# Side-chain replacements in a minibinder against a RelE/ParE family toxin

The starting design is a 63-residue minibinder with three helices, and it has no reliably predicted position on its target, a RelE/ParE family toxin from a type II toxin-antitoxin system of Actinomycetota. All structures and binding effects described here are computed, not measured.

Target sequence: MTGDGDPYLLAITPTARRQLTDHLPEAVAAAAHEFITGPLPDNPHRVGKRLRPPLEDRHSARRGTYRVVYRIDDETRTVTVLDIAHRRDAYRTRGWS

Starting design: PPSPDEQRRRDEEQARRDAEALLAAKRRGASREERERLFRRILRLAPERGLPLINRAYAEARA

Each trial alters the best design so far, called the reference, and is compared with it. Residues belong to the binder unless identified as the target's.

1. With the replacement of Glu36 to Ala, the complex is predicted to be far more stable. The binder now takes a defined position, with Ala36, in helix 2, against the target's Ala30 and His33. A methyl group probably fits this close approach better than a long, charged side chain. This variant becomes the reference.

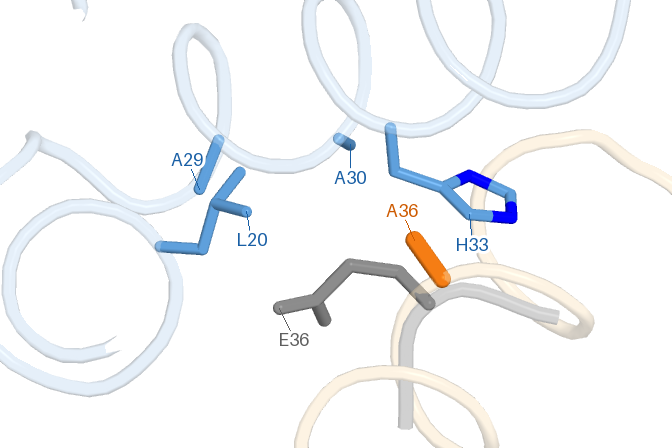
Glu36 to Ala near the target's Ala30 and His33, with the old side chain gray, the new one orange and target residues blue. Throughout, dashed lines are the polar contacts of just the one model drawn; the text goes by what most predictions agree on, which may be fewer bonds.

2. Predicted affinity for the Leu51 to Tyr variant falls sharply. Leu51, in helix 3, lies against the target's strand at Leu10, Ala11 and Ile12, whereas the variant has no reliable placement. The larger ring may not fit between helix and strand.

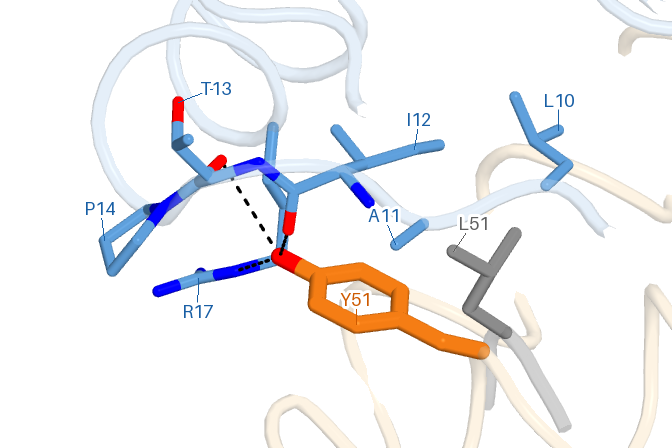
Leu51 to Tyr beside the target's Leu10, Ala11 and Ile12.

3. The binder with Asn55 to Glu and Tyr58 to Leu is a much weaker predicted hit than the reference. In helix 3, Asn55 touches the target's Leu9 and hydrogen-bonds to its Leu10 backbone, while Tyr58 hydrogen-bonds to the target's His33 and rests on its Thr37. Neither new side chain normally donates a hydrogen bond, which may explain why the variant has no clear position.

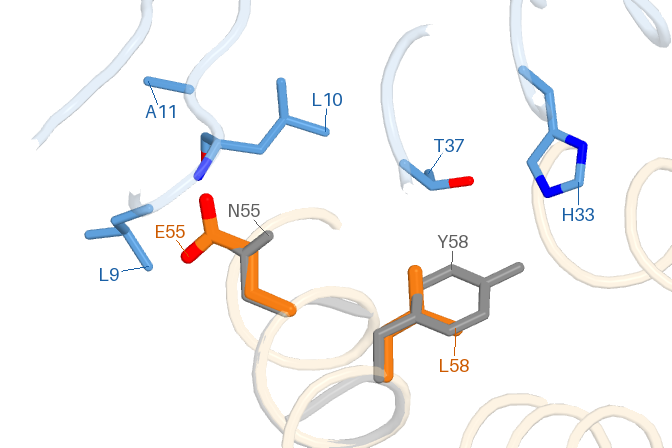
Asn55 to Glu and Tyr58 to Leu, laid onto the reference pose near the target's Leu9, Leu10, His33 and Thr37.

4. If the binder acquires Arg35 to Ser and Tyr58 to Ser, the complex is expected to be less stable. Arg35, in helix 2, loses its salt bridge to the target's Glu34, and Tyr58 its hydrogen bond. The serines only graze the target's His33 and Thr37, respectively, and seem too short to compensate.

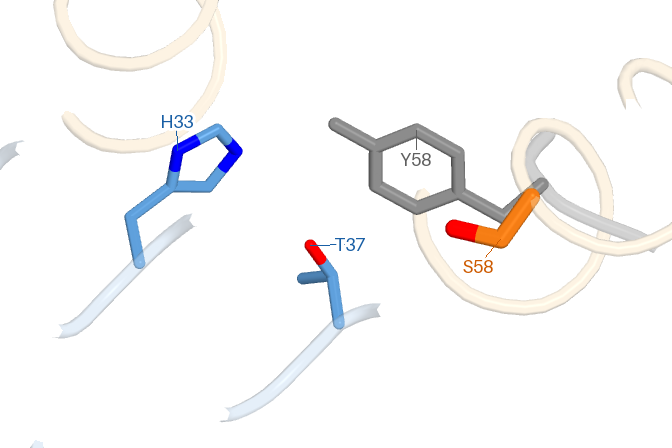
Tyr58 to Ser beside the target's His33 and Thr37.

5. Predicted affinity drops steeply with Phe39 to Thr. The helix 2 ring lies against the target's Leu20, His33 and Thr37, and without it the binder cannot be placed with confidence. Threonine is probably too small and polar to cover this patch.

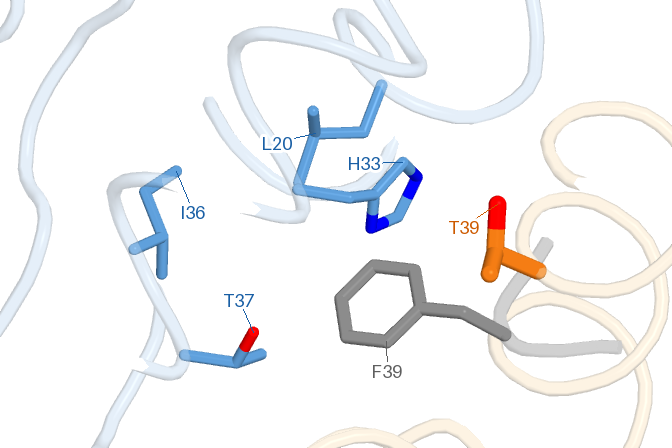
Phe39 to Thr among the target's Leu20, His33, Ile36 and Thr37.

6. The Arg32 to Pro binder is a weaker predicted hit than the reference. Arg32, in helix 2, reaches across the target's Ala30 and Ala31 and forms a salt bridge with its Glu34. Proline merely brushes that Ala30, offers no charge and may also disturb the helix.

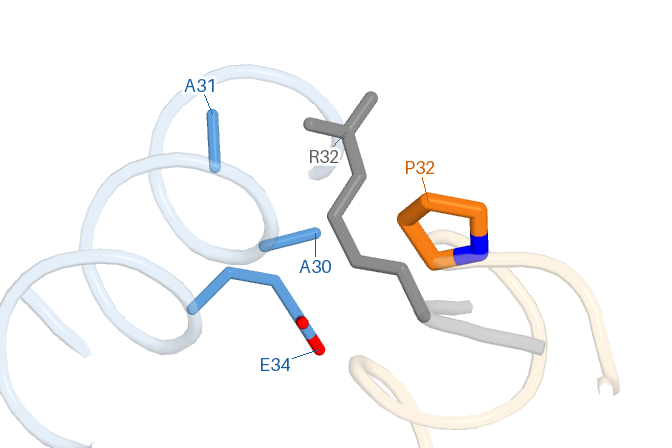
Arg32 to Pro near the target's Ala30, Ala31 and Glu34.

7. With Arg32 to Phe and Leu51 to Ile, the modelled complex is far less stable. Phe32 touches only the target's Glu34, without a salt bridge. Ile51 keeps the target's Leu10 and Ile12 but loses its Ala11. The missing charge pair is a plausible cause, though the two effects are not separated.

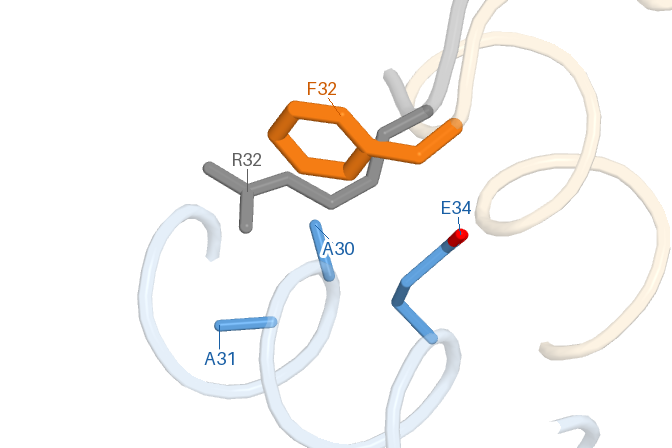
Arg32 to Phe near the target's Ala30, Ala31 and Glu34.

8. Computed affinity for the Arg32 to His and Arg40 to Phe variant goes far down. His32 touches the target's Glu34 but forms no salt bridge. Arg40, in helix 2, hydrogen-bonds to the backbone of the target's Leu20 and Thr21; Phe40 instead leans on its Leu20, Ala29, Ala30 and His33. Leu43 also loses the target's Ile12, suggesting that the helix shifts.

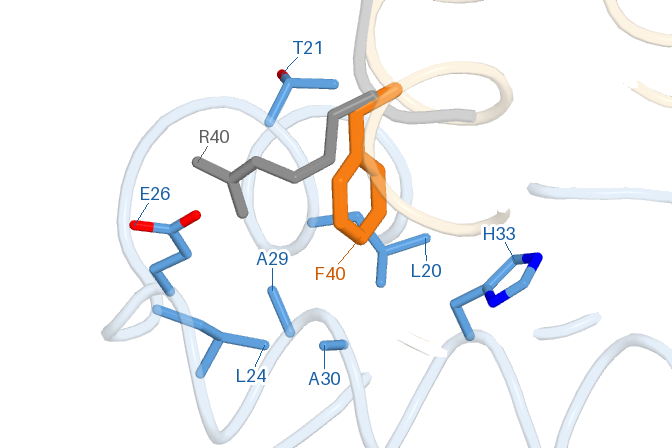
Arg40 to Phe near the target's Leu20, Thr21, Ala29, Ala30 and His33.

9. Phe39 to Tyr with Leu51 to Glu gives a much weaker predicted hit. Both original residues cover largely nonpolar target surface, and the variant finds no dependable position. Burying a hydroxyl, a charge or both there is probably costly.

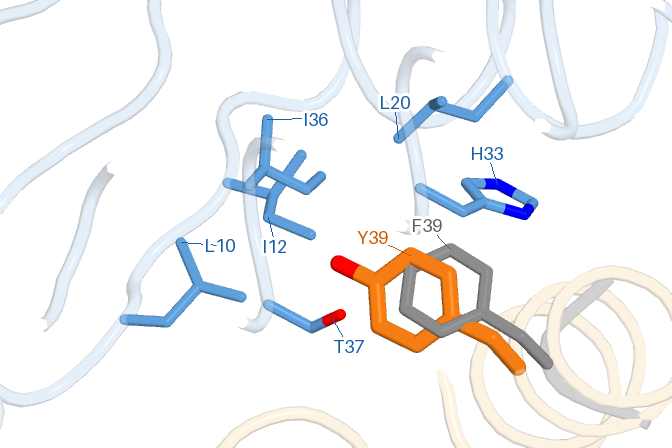
Phe39 to Tyr among the target's Leu20, His33, Ile36 and Thr37.

10. Given Arg32 to Tyr and Leu43 to Val, the complex is expected to be far less stable. Its arrangement becomes uncertain. Tyrosine cannot reproduce the Arg32 salt bridge, and valine may fall short of the target's Ile12, Arg17 and Thr21, which Leu43 reaches from helix 2.

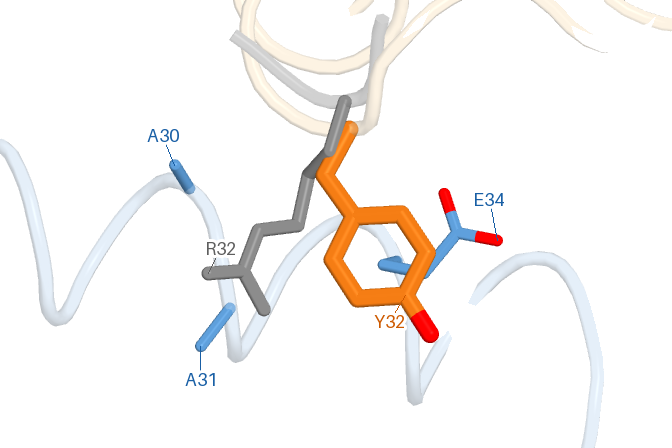
Arg32 to Tyr near the target's Ala30, Ala31 and Glu34.

11. Predicted affinity falls greatly with Phe39 to Tyr and Arg40 to Leu. Tyr39 keeps the target's His33 and Thr37 but loses its Leu20. Leu40 touches the target's Leu20 and Thr21 without arginine's hydrogen bonds. From this pair alone, either loss could be responsible.

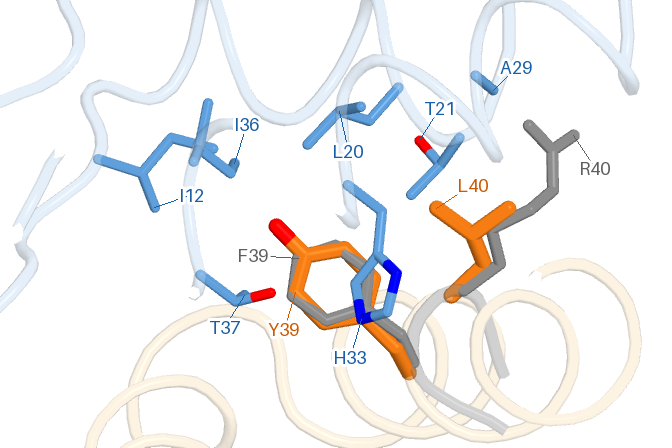
Phe39 to Tyr and Arg40 to Leu near the target's Leu20, Thr21, His33 and Thr37.

12. The binder with Phe39 to Gln and Leu43 to Phe is a far weaker predicted hit. It has no trustworthy placement. Glutamine puts a polar amide where a ring meets the target's Leu20, while phenylalanine may crowd the space between the target's Ile12, Arg17 and Thr21.

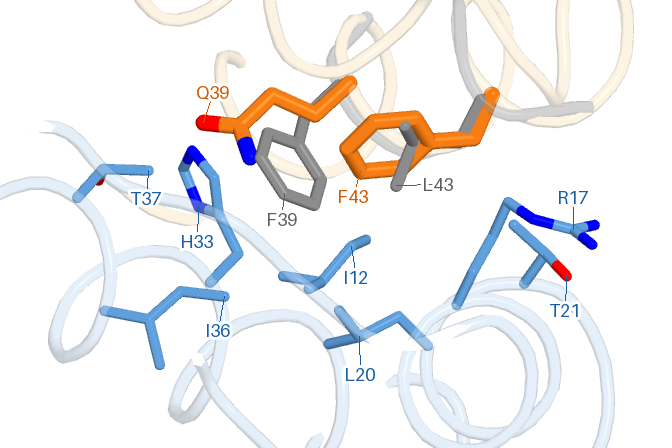
Phe39 to Gln and Leu43 to Phe, laid onto the reference pose near the target's Ile12, Arg17, Leu20 and His33.

13. If the binder acquires Arg40 to Leu and Leu51 to Val, the complex is predicted to be more stable. Leu40 trades the backbone hydrogen bonds for nonpolar contact with the target's Leu20, and Val51 keeps the target's Leu10 and Ile12 but not its Ala11. The smaller side chains may let the helices settle better, though neither can be credited alone. Leu40 is evidently acceptable here, which points to Tyr39 as the likelier problem in trial 11. Both replacements enter the reference.

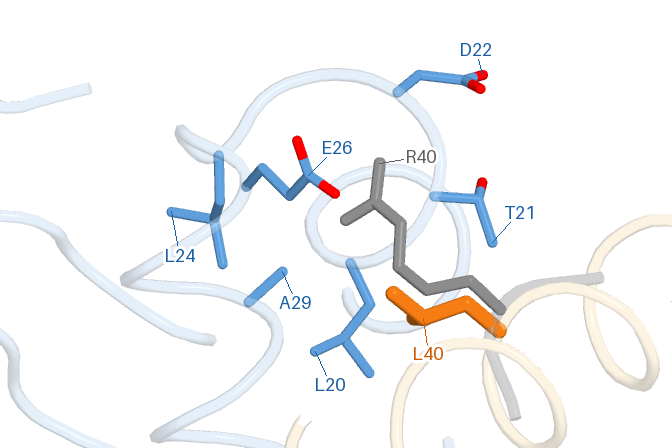
Arg40 to Leu near the target's Leu20, Thr21 and Ala29.

14. Predicted affinity for the Phe39 to Asp and Arg62 to Asn variant drops sharply. In the reference, Phe39 now meets the target's His33, Ile36 and Thr37, while Arg62, in helix 3, touches its Pro7 and forms a salt bridge with its Asp42. The variant's position is unresolved, plausibly because of charge in the nonpolar patch, the missing salt bridge or both.

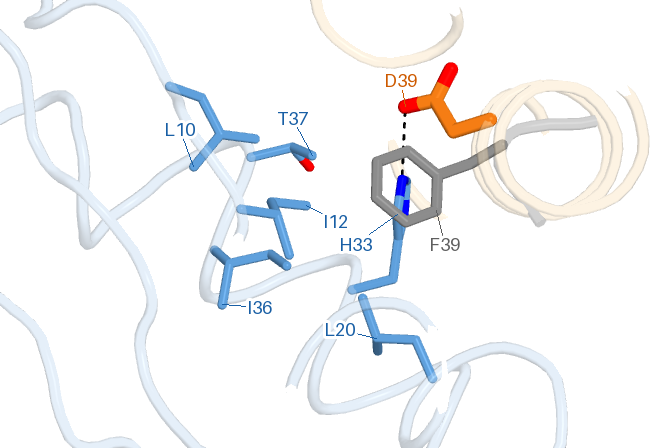
Phe39 to Asp among the target's His33, Ile36 and Thr37.

15. Leu43 to Asp with Tyr58 to Asn makes a much weaker predicted hit. Leu43 covers the target's Ile12, Arg17 and Thr21, and Tyr58 its Thr37. Short polar side chains probably cannot shield these surfaces from water, and no clear binding arrangement emerges.

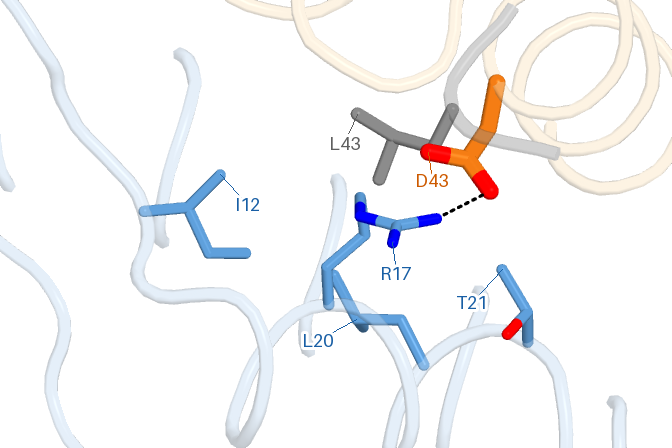
Leu43 to Asp near the target's Ile12, Arg17 and Thr21.

16. With Lys26 to Leu and Ala63 to Gln, the modelled complex is more stable. Position 26 is in helix 1 and position 63 ends the chain. Neither touches the target consistently before or after, so the contacts do not explain the gain. This variant becomes the reference.

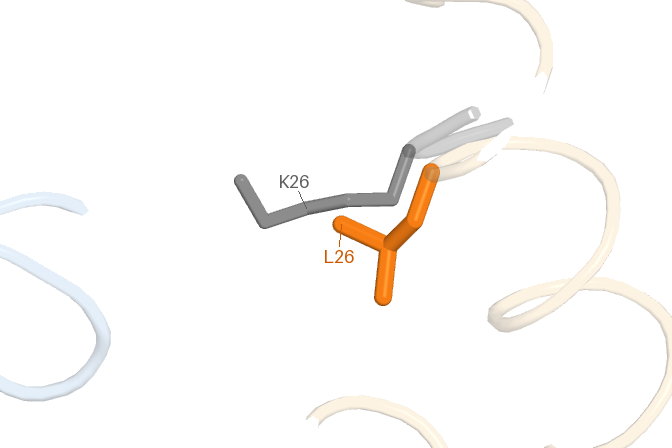
Lys26 to Leu, with no target residue close enough to be drawn.

17. Predicted affinity for the Phe39 to Met variant goes far down. The binder no longer has a dependable position. Methionine is nonpolar too, so the patch at the target's His33, Ile36 and Thr37 seems to need the ring's flat, rigid shape as well.

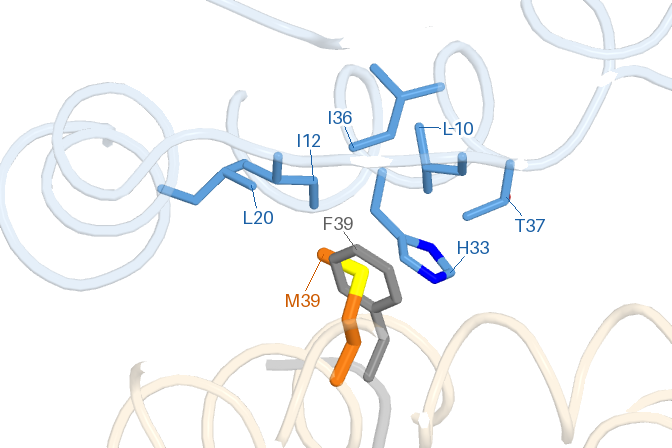
Phe39 to Met among the target's His33, Ile36 and Thr37.

The highest-ranked variant is that of trial 16, predicted to bind far better than the start and with a confidently modelled interface. It carries Lys26 to Leu, Glu36 to Ala, Arg40 to Leu, Leu51 to Val and Ala63 to Gln.

Final design: PPSPDEQRRRDEEQARRDAEALLAALRRGASREERARLFLRILRLAPERGVPLINRAYAEARQ

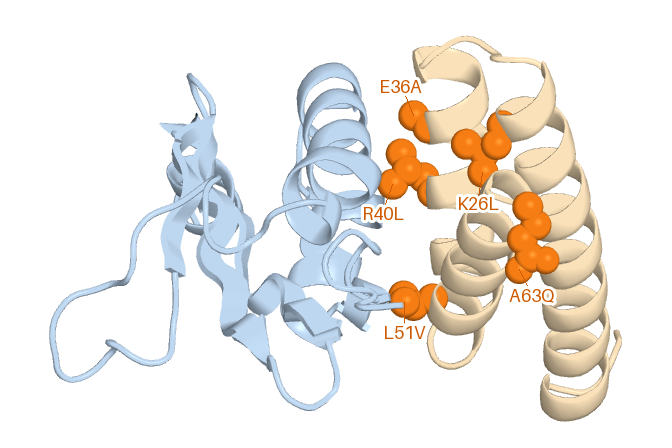
The final complex, with the target pale blue, the binder pale orange and side chains that differ from the start as orange spheres.

Against this target, the predictions favor a closely fitted nonpolar face on helix 2: a small Ala36 against the target's Ala30 and His33, Phe39 over its His33, Ile36 and Thr37, Leu40 on its Leu20, and Leu43 among its Ile12, Arg17 and Thr21. On helix 3, they favor a modest aliphatic residue at 51, best as valine alongside Leu40, facing the target's strand.

Around this core, the favored designs keep Arg32 and Arg35 paired with the target's Glu34, Arg62 with its Asp42, Asn55 bonded to its Leu10 backbone and Tyr58 on its Thr37. Of these polar residues, only Arg32 is tested alone. The predictions argue against glutamate at 36, replacing Phe39, a bulky ring at 51 and losing the positive charge at 32. Less directly, paired replacements also warn against acidic side chains at 43 and 51.